A nanobody against a Sphingobacterium LytTR family regulator

The target was a LytTR family transcriptional regulator, possibly a single domain of it, from an unclassified Sphingobacterium.

Target sequence: MILSQANDCHLALVDIPNGNQPLKLLPSDFIFAKSMDNYCMIYFRKDGMVKKQMVRITLSRLSELLNTRSIHRCHRSFLVNFEKILVKEGNAQGFLLRFADTEDCAVISRSALESVRPYLSD

Starting nanobody, numbered sequentially along the chain: QVQLVESGGGLVQPGGSLRLSCAASGFALRYRGLYWVRQAPGKGPEWLSHMSASGSTIKYTDSVKGRFTISRDNAKNTLYLQMNSLKPDDTAVYYCVALANFLTGTYYWGQGTQVTVSS

Here is the predicted structure of the unmutated complex.
């Protein structure tokens, strides 16, 4: 009957606060974010290209705003969209993660590995 | 003691050029991800240029492409930003930033150098 309300949420742009120029993106365009001291560097796709932007936000707050099941804290310094991982390379410290169209990497810490393993495809 | 010190800022007319320097002490710039970042008063920070740890990958944000050039002199342990065709919108404090620890997300920051572009 009234199921149209359920469809509105997964296409909505998320506003990430950034002073007078908020970053607006679909969660499906989010790739990963890394800590940069008091800031995050946010990597996202726009017009077919990977872009990055600095935002004064915590990874925890960013995760809350994106509110998307494939987007997970996997390291104290990284927030990752697990649907965007291209390659993972294991080592004693965990996994180094690579993404399409950028040389910048993220990490799954060894301590987070067991909790995020169901989201890894190999 | 670890330190980054920027210099070369100042007042310049629109269309002018400046070359910023960033001297590192207490650690080597080679093999580190390096950035130039600027911040205008009351605004959020803006990364401008990124040089990869190897120096083989260099990227610029769209607003400075073709006008700014990052380079590094490993012997002098110094990072540079050549800024040409300066505009009033380029007015900001400019920071040199070097990766300190990839896993903790910590970086070394200089104290910044003021660049003012006005007629």
């Amino acid at each position: 009957m009234i199921l149209s309300q359920a469809n509105d949420c997964h296409l909505a742009l998320v506003d990430i606060p950034n002073g007078n120029q908020p970053l607006k993106l679909l969660p499906s365009d989010f790739i990963f974010a890394k800590s940069m001291d008091n800031y995050c560097m946010i990597y996202f796709r726009k017009d077919g290209m990977v872009k990055k932007q600095m935002v004064r936000i915590t990874l925890s707050r960013l995760s809350e705003l994106l509110n998307t099941r494939s987007i997970h804290r996997c390291h104290r310094s990284f927030l990752v969209n697990f649907e965007k991982i291209l390659v993972k390379e294991g080592n004693a410290q965990g996994f180094l993660l690579r993404f399409a169209d950028t040389e910048d990497c993220a990490v799954i810490s060894r301590s987070a590995l067991e909790s995020v393993r169901p989201y890894l495809s190999d | 003691q670890v330190q980054l010190v920027e210099s070369g800022g100042g007042l310049v007319q629109p269309g002018g050029s400046l070359r910023l320097s960033c001297a590192a002490s207490g650690f080597a710039l080679r093999y580190r991800g390096l950035y130039w970042v600027r911040q205008a008063p009351g605004k959020g920070p803006e990364w401008l240029s990124h040089m990869s740890a190897s120096g083989s990958t260099i990227k610029y944000t769209d607003s400075v492409k073709g006008r700014f050039t990052i380079s590094r002199d490993n012997a002098k342990n110094t990072l540079y930003l050549q800024m040409n065709s300066l505009k009033p919108d380029d007015t900001a404090v400019y920071y040199c930033v070097a990766l300190a620890n990839f896993l903790t997300g910590t970086y070394y920051w200089g104290q910044g150098t003021q660049v003012t572009v006005s007629s």

Every structure and effect on binding described here was computed by a predictive model, and none was measured.

The first design combined T57P in the binder's CDR2 with T104S in CDR3. T57 had hydrogen-bonded to and rested against target E103, while the backbone of T104 had bonded to target S77. Predicted affinity was higher, and this design became the incumbent. P57 stayed against E103 without the hydrogen bond, and S104 kept the backbone bond. These contacts did not explain the gain, and neither replacement could be credited alone.

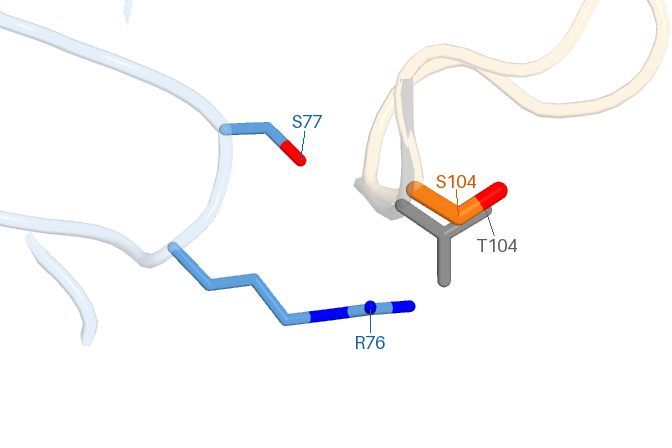
T104S beside target R76 and S77, with the old side chain in gray, the new one in orange and target residues in blue. The close-ups each come from a single predicted structure, whose polar contacts are dashed; a bond that most other predictions lack is treated as absent in the text.

The next replacement, F102Y, added a hydroxyl to a CDR3 ring that had lain against target F78 and V107. It was predicted to be advantageous and was carried forward. The tyrosine touched target K34, F78 and C105 and hydrogen-bonded to the C105 backbone. It probably helped by adding a polar anchor while preserving aromatic packing.

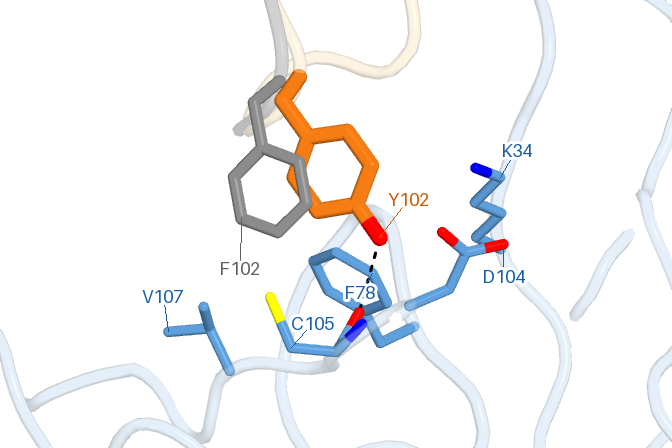
F102Y among target K34, F78, C105 and V107.

S104T and G105N were then made together in CDR3. The backbone of S104 had bonded to target S77, and that of G105 to the backbone of target D37. Predicted affinity fell sharply. T104 only grazed target H75 and S77, while N105 bonded to the backbone of target S35 and lay against S77 and F78. New hydrogen bonds appeared elsewhere, but binder Y102 lost its hold on target K34, F78 and the C105 backbone, suggesting that the loop had rearranged at the tyrosine's expense.

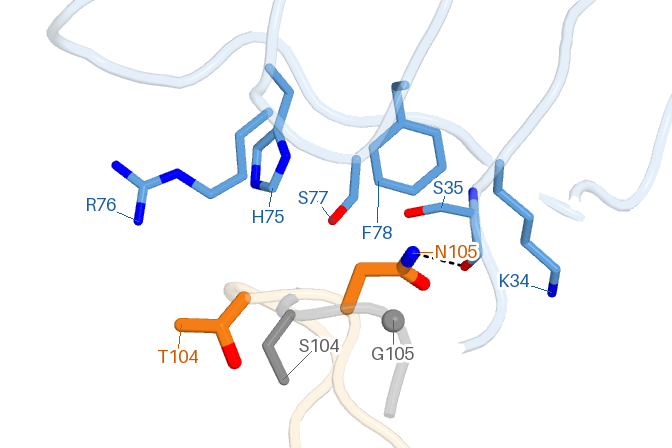
G105N and S104T with target S35, H75, S77 and F78.

Another design joined Y35W in CDR1 to L103F and G105S. Y35 had rested on target M36 and M41, L103 had touched target V107 and bonded through its backbone to S77, and G105 had paired with target D37. The combination was predicted to be severely damaging. The model could not place the binder reliably, so no new contacts could be read. Crowding was plausible, since every new residue was larger.

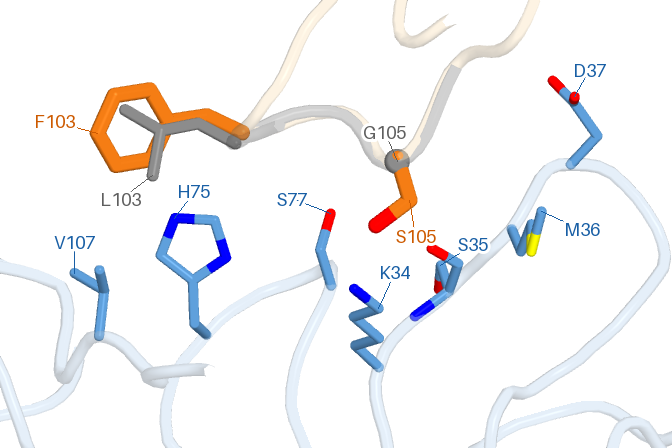
L103F and G105S, overlaid on the incumbent's pose, near target D37, S77 and V107.

Y102F, L103A and G105N came next, altering the tyrosine bonded to target C105, the leucine against target V107 and the glycine paired with target D37. Predicted affinity was far lower, and no dependable binding geometry emerged. Removing the hydroxyl and most of the leucine side chain may have left the loop with too little to hold it.

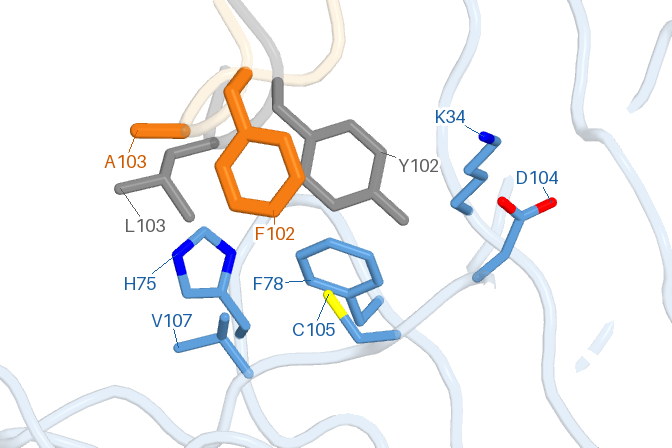
Y102F and L103A, overlaid on the incumbent's pose, near target F78, C105 and V107.

G105N was also tried alone, at the glycine whose backbone had bonded to target D37. It was predicted to be damaging, though less so than in company with S104T. N105 again reached target S35, S77 and F78, and binder Y102 again gave up K34, F78 and its bond to C105, now touching target L96. The asparagine thus sufficed to displace the tyrosine, perhaps by competing for F78. The comparison also favored serine over threonine at binder position 104, at least beside N105.

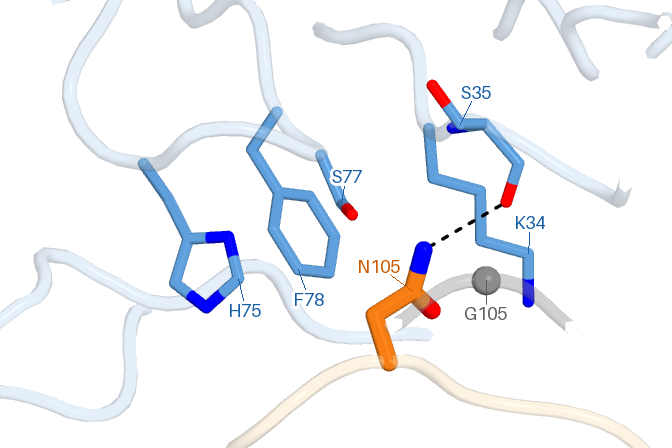
G105N with target S35, S77 and F78.

In CDR2, H50Q replaced a histidine that had only brushed target K52 and D104. Predicted affinity was essentially unchanged, and the incumbent kept its histidine. Q50 hydrogen-bonded to K52, and binder Y35 gained a bond to target K34. Such bonds to flexible lysines may have done little more than replace bonds to water.

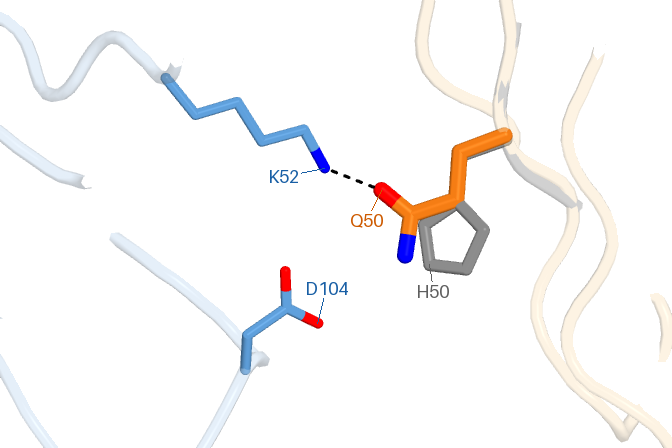
H50Q beside target K52 and D104.

Y35L and L103F exchanged aromatic and aliphatic character at two binder sites, where Y35 had lain on target M36 and M41 and L103 on target V107. The pair lowered predicted affinity greatly and left the binder's placement uncertain. Loss of the flat ring against the methionines was one possible cause, but it could not be separated from the effect of F103.

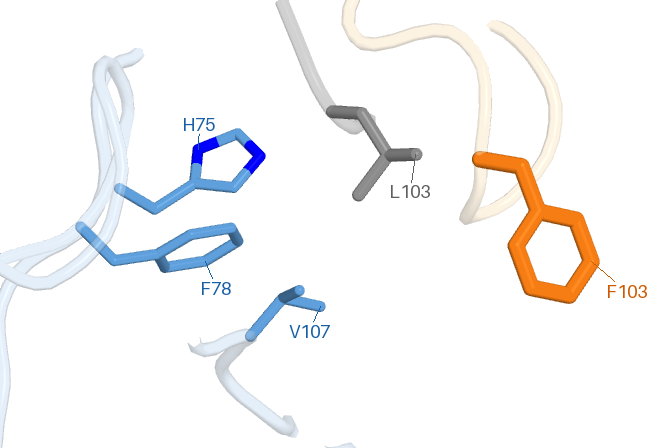
L103F, overlaid on the incumbent's pose, near target H75, F78 and V107.

The following design carried Y102F, L103H and T106A in CDR3. Y102 had engaged target K34, F78 and C105, L103 had met target V107, and T106 had made only glancing contact with target D37. It was predicted to be strongly damaging, with no trustworthy model of the complex. A polar histidine may have been a poor partner for the valine, although its contribution was not isolated.

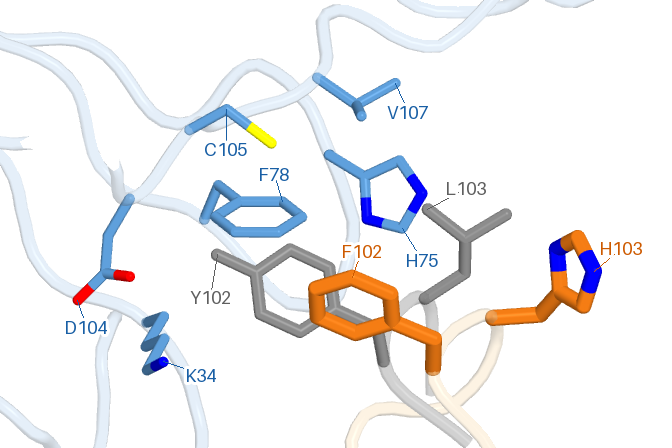
Y102F and L103H, overlaid on the incumbent's pose, near target F78, C105 and V107.

Y102F was next combined with S104T and G105A. The old residues had hydrogen-bonded to target C105, S77 and D37, respectively. Predicted affinity dropped steeply, and the new contacts were too uncertain to interpret. Glycine allows backbone shapes that even alanine resists, so the loop may have been strained just as it lost the tyrosine's hydroxyl.

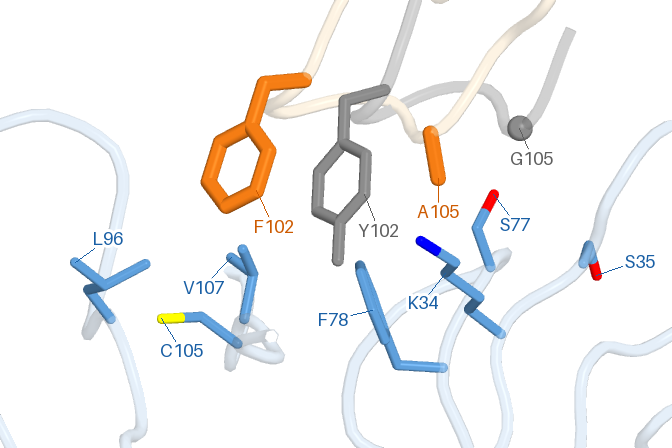
Y102F and G105A with target S35, S77, F78 and C105.

P57V, Y102P and Y107G spanned CDR2 and CDR3. P57 had touched target E103, Y102 had sat against target K34, F78 and C105, and Y107 had covered target M36 and D37, bonding to the latter through its backbone. The predicted damage was large, and the model found no convincing arrangement. Removing two aromatic rings probably stripped away much of the CDR3 contact surface.

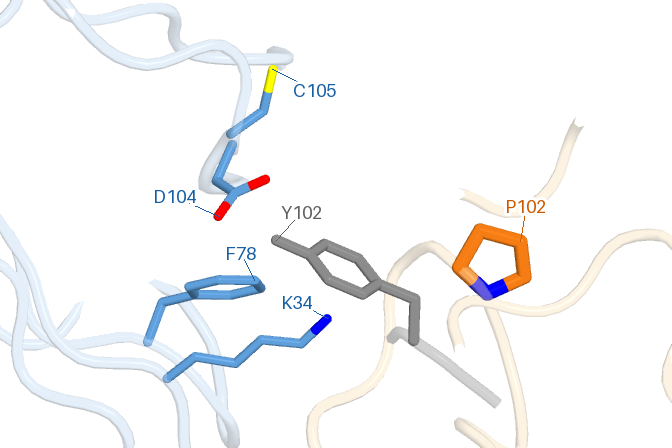
Y102P with target K34, F78, D104 and C105.

Y35F and G105Q altered the binder ring lying on target M36 and M41 and the glycine paired with target D37. Affinity was predicted to be much lower, again without a reliable complex. Since phenylalanine preserved the ring, suspicion fell more naturally on the long glutamine, but a role for the missing hydroxyl could not be excluded.

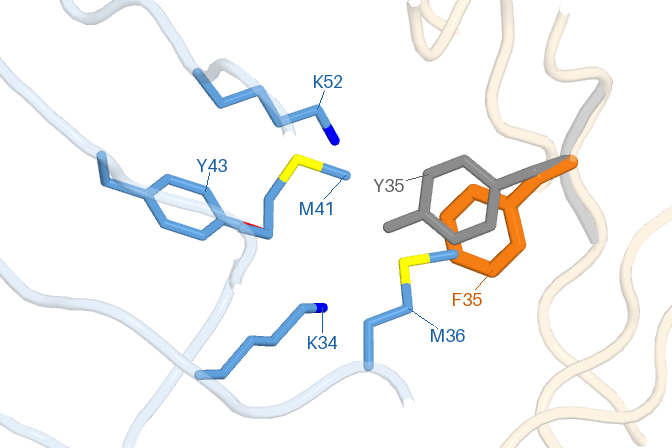
Y35F, overlaid on the incumbent's pose, near target K34, M36 and M41.

Y102F, L103W and G105N were then introduced together. Y102 had bonded to target C105, L103 had contacted target V107 and S77, and G105 had paired with target D37. Predicted affinity was higher, and all three replacements entered the incumbent. W103 spread across target N91, Q93 and V107, with its backbone bonded to H75. F102 settled against target L96 and V107, while N105 bonded to the target S35 backbone and lay on S77 and F78. Binder Y35 and Y107 gained bonds to target K34, although Y107 let go of target D37 and S104 lost its bond to S77.

This design differed from the earlier one bearing Y102F, L103A and G105N only at position 103, so tryptophan in place of alanine accounted for the gap between them. The broad indole probably reached enough additional surface to pay for the loop rearrangement that came with N105. Whether Y102F or G105N was needed alongside it remained untested.

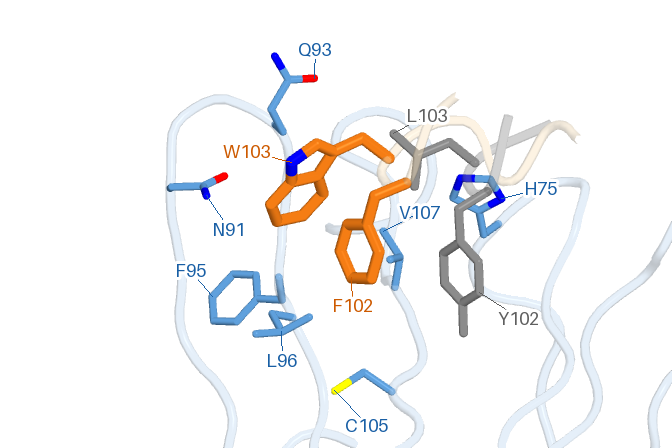
L103W and Y102F among target H75, N91, Q93, L96 and V107.

On this incumbent, P57N and K59F in CDR2 were combined with V97A in CDR3. K59 had formed a salt bridge with target E103, whereas P57 and V97 had scarcely touched target E103 and M36, respectively. The design was predicted to be very damaging. The binder shifted, with F59 against target M41, K52, Q53 and M54, N57 bonded to K52, and A97 making no consistent contact. Binder Y35, V37 and P45 lost their respective packing against target M41, M54 and Y39. The new contacts apparently could not repay the loss of the salt bridge and the established fit.

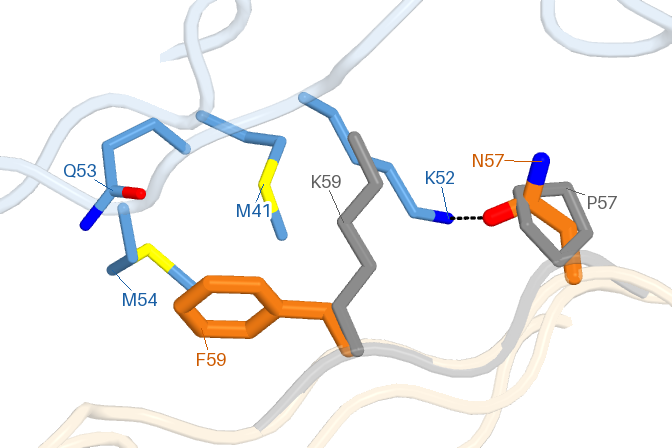
K59F and P57N near target M41, K52, Q53 and M54, with the incumbent overlaid on the new pose.

Y35H, S104E and N105D followed. Y35 had bonded to target K34 and rested on M36 and M41, S104 had skimmed target H75 and S77, and N105 had engaged target S35, S77 and F78. Predicted affinity was far lower, and the binder had no well-defined position. Among several possible causes, aspartate lacked the amide with which asparagine could donate a hydrogen bond to the target backbone, and neighboring negative charges would have been costly to bury.

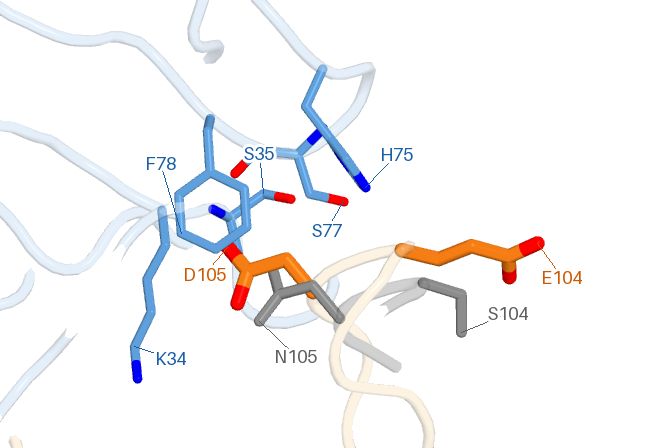
N105D and S104E, overlaid on the incumbent's pose, near target S35, H75, S77 and F78.

V97A and F102L made two CDR3 side chains smaller. V97 had lain just within reach of target M36, and F102 had pressed against target L96 and V107. A large loss of affinity was predicted. A97 had no lasting contact, and L102 retained only V107. Binder W103 gained contact with target G94, F95 and L96, but framework P45 and W109 parted from target V55 and Y39, respectively. Leucine may have filled the site less well than a ring, or A97 may have weakened the base of the loop.

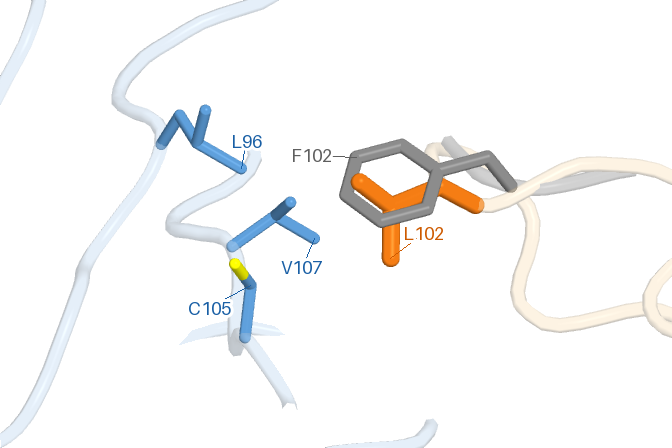
F102L beside target L96, C105 and V107.

The best design overall was therefore the one that introduced W103. It differed from the start by T57P, L103W, T104S and G105N, position 102 having returned to phenylalanine. Its predicted affinity was far higher than that of the starting nanobody, and its interface was modelled with confidence.

Final sequence: QVQLVESGGGLVQPGGSLRLSCAASGFALRYRGLYWVRQAPGKGPEWLSHMSASGSPIKYTDSVKGRFTISRDNAKNTLYLQMNSLKPDDTAVYYCVALANFWSNTYYWGQGTQVTVSS

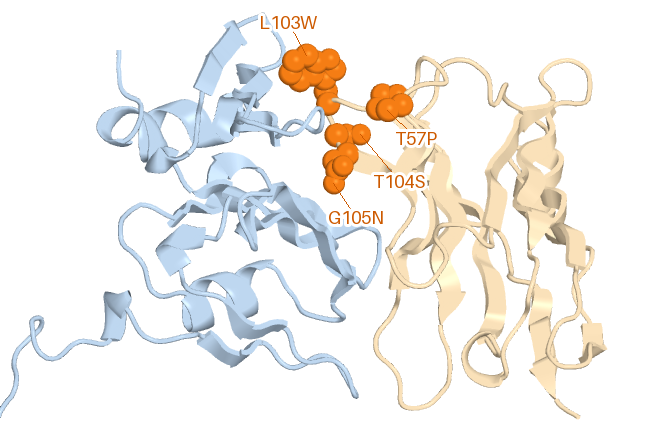
The final complex, with the target in pale blue, the binder in pale orange and the side chains that differ from the start as orange spheres.

Against this target, the predictions favored an aromatic CDR3 whose residues suited one another. Tryptophan at binder position 103 covered target N91, Q93 and V107, accompanied by a ring at 102 against target L96 and V107, a small serine at 104, and a neutral asparagine at 105 bonded to the target S35 backbone. With leucine at 103, the preferred partners were instead tyrosine at 102 and glycine at 105. Binder Y35 and Y107 supplied rings for target M36 and hydrogen bonds for K34.

The favored design also kept a hydrophobic framework face, V37, P45, W47 and W109, over the target patch formed by M36, Y39, M41 and M54, although these binder positions were never varied. Binder K59 and D62 complemented the charges of target E103 and K51, and position 50 tolerated histidine or glutamine near target K52. The predictions argued against replacing G105 without a compensating contact and, on the weaker evidence of combined replacements, against altering Y35, removing the rings at 102 or 107, placing acids at 104 and 105, or trading K59 for an aromatic residue.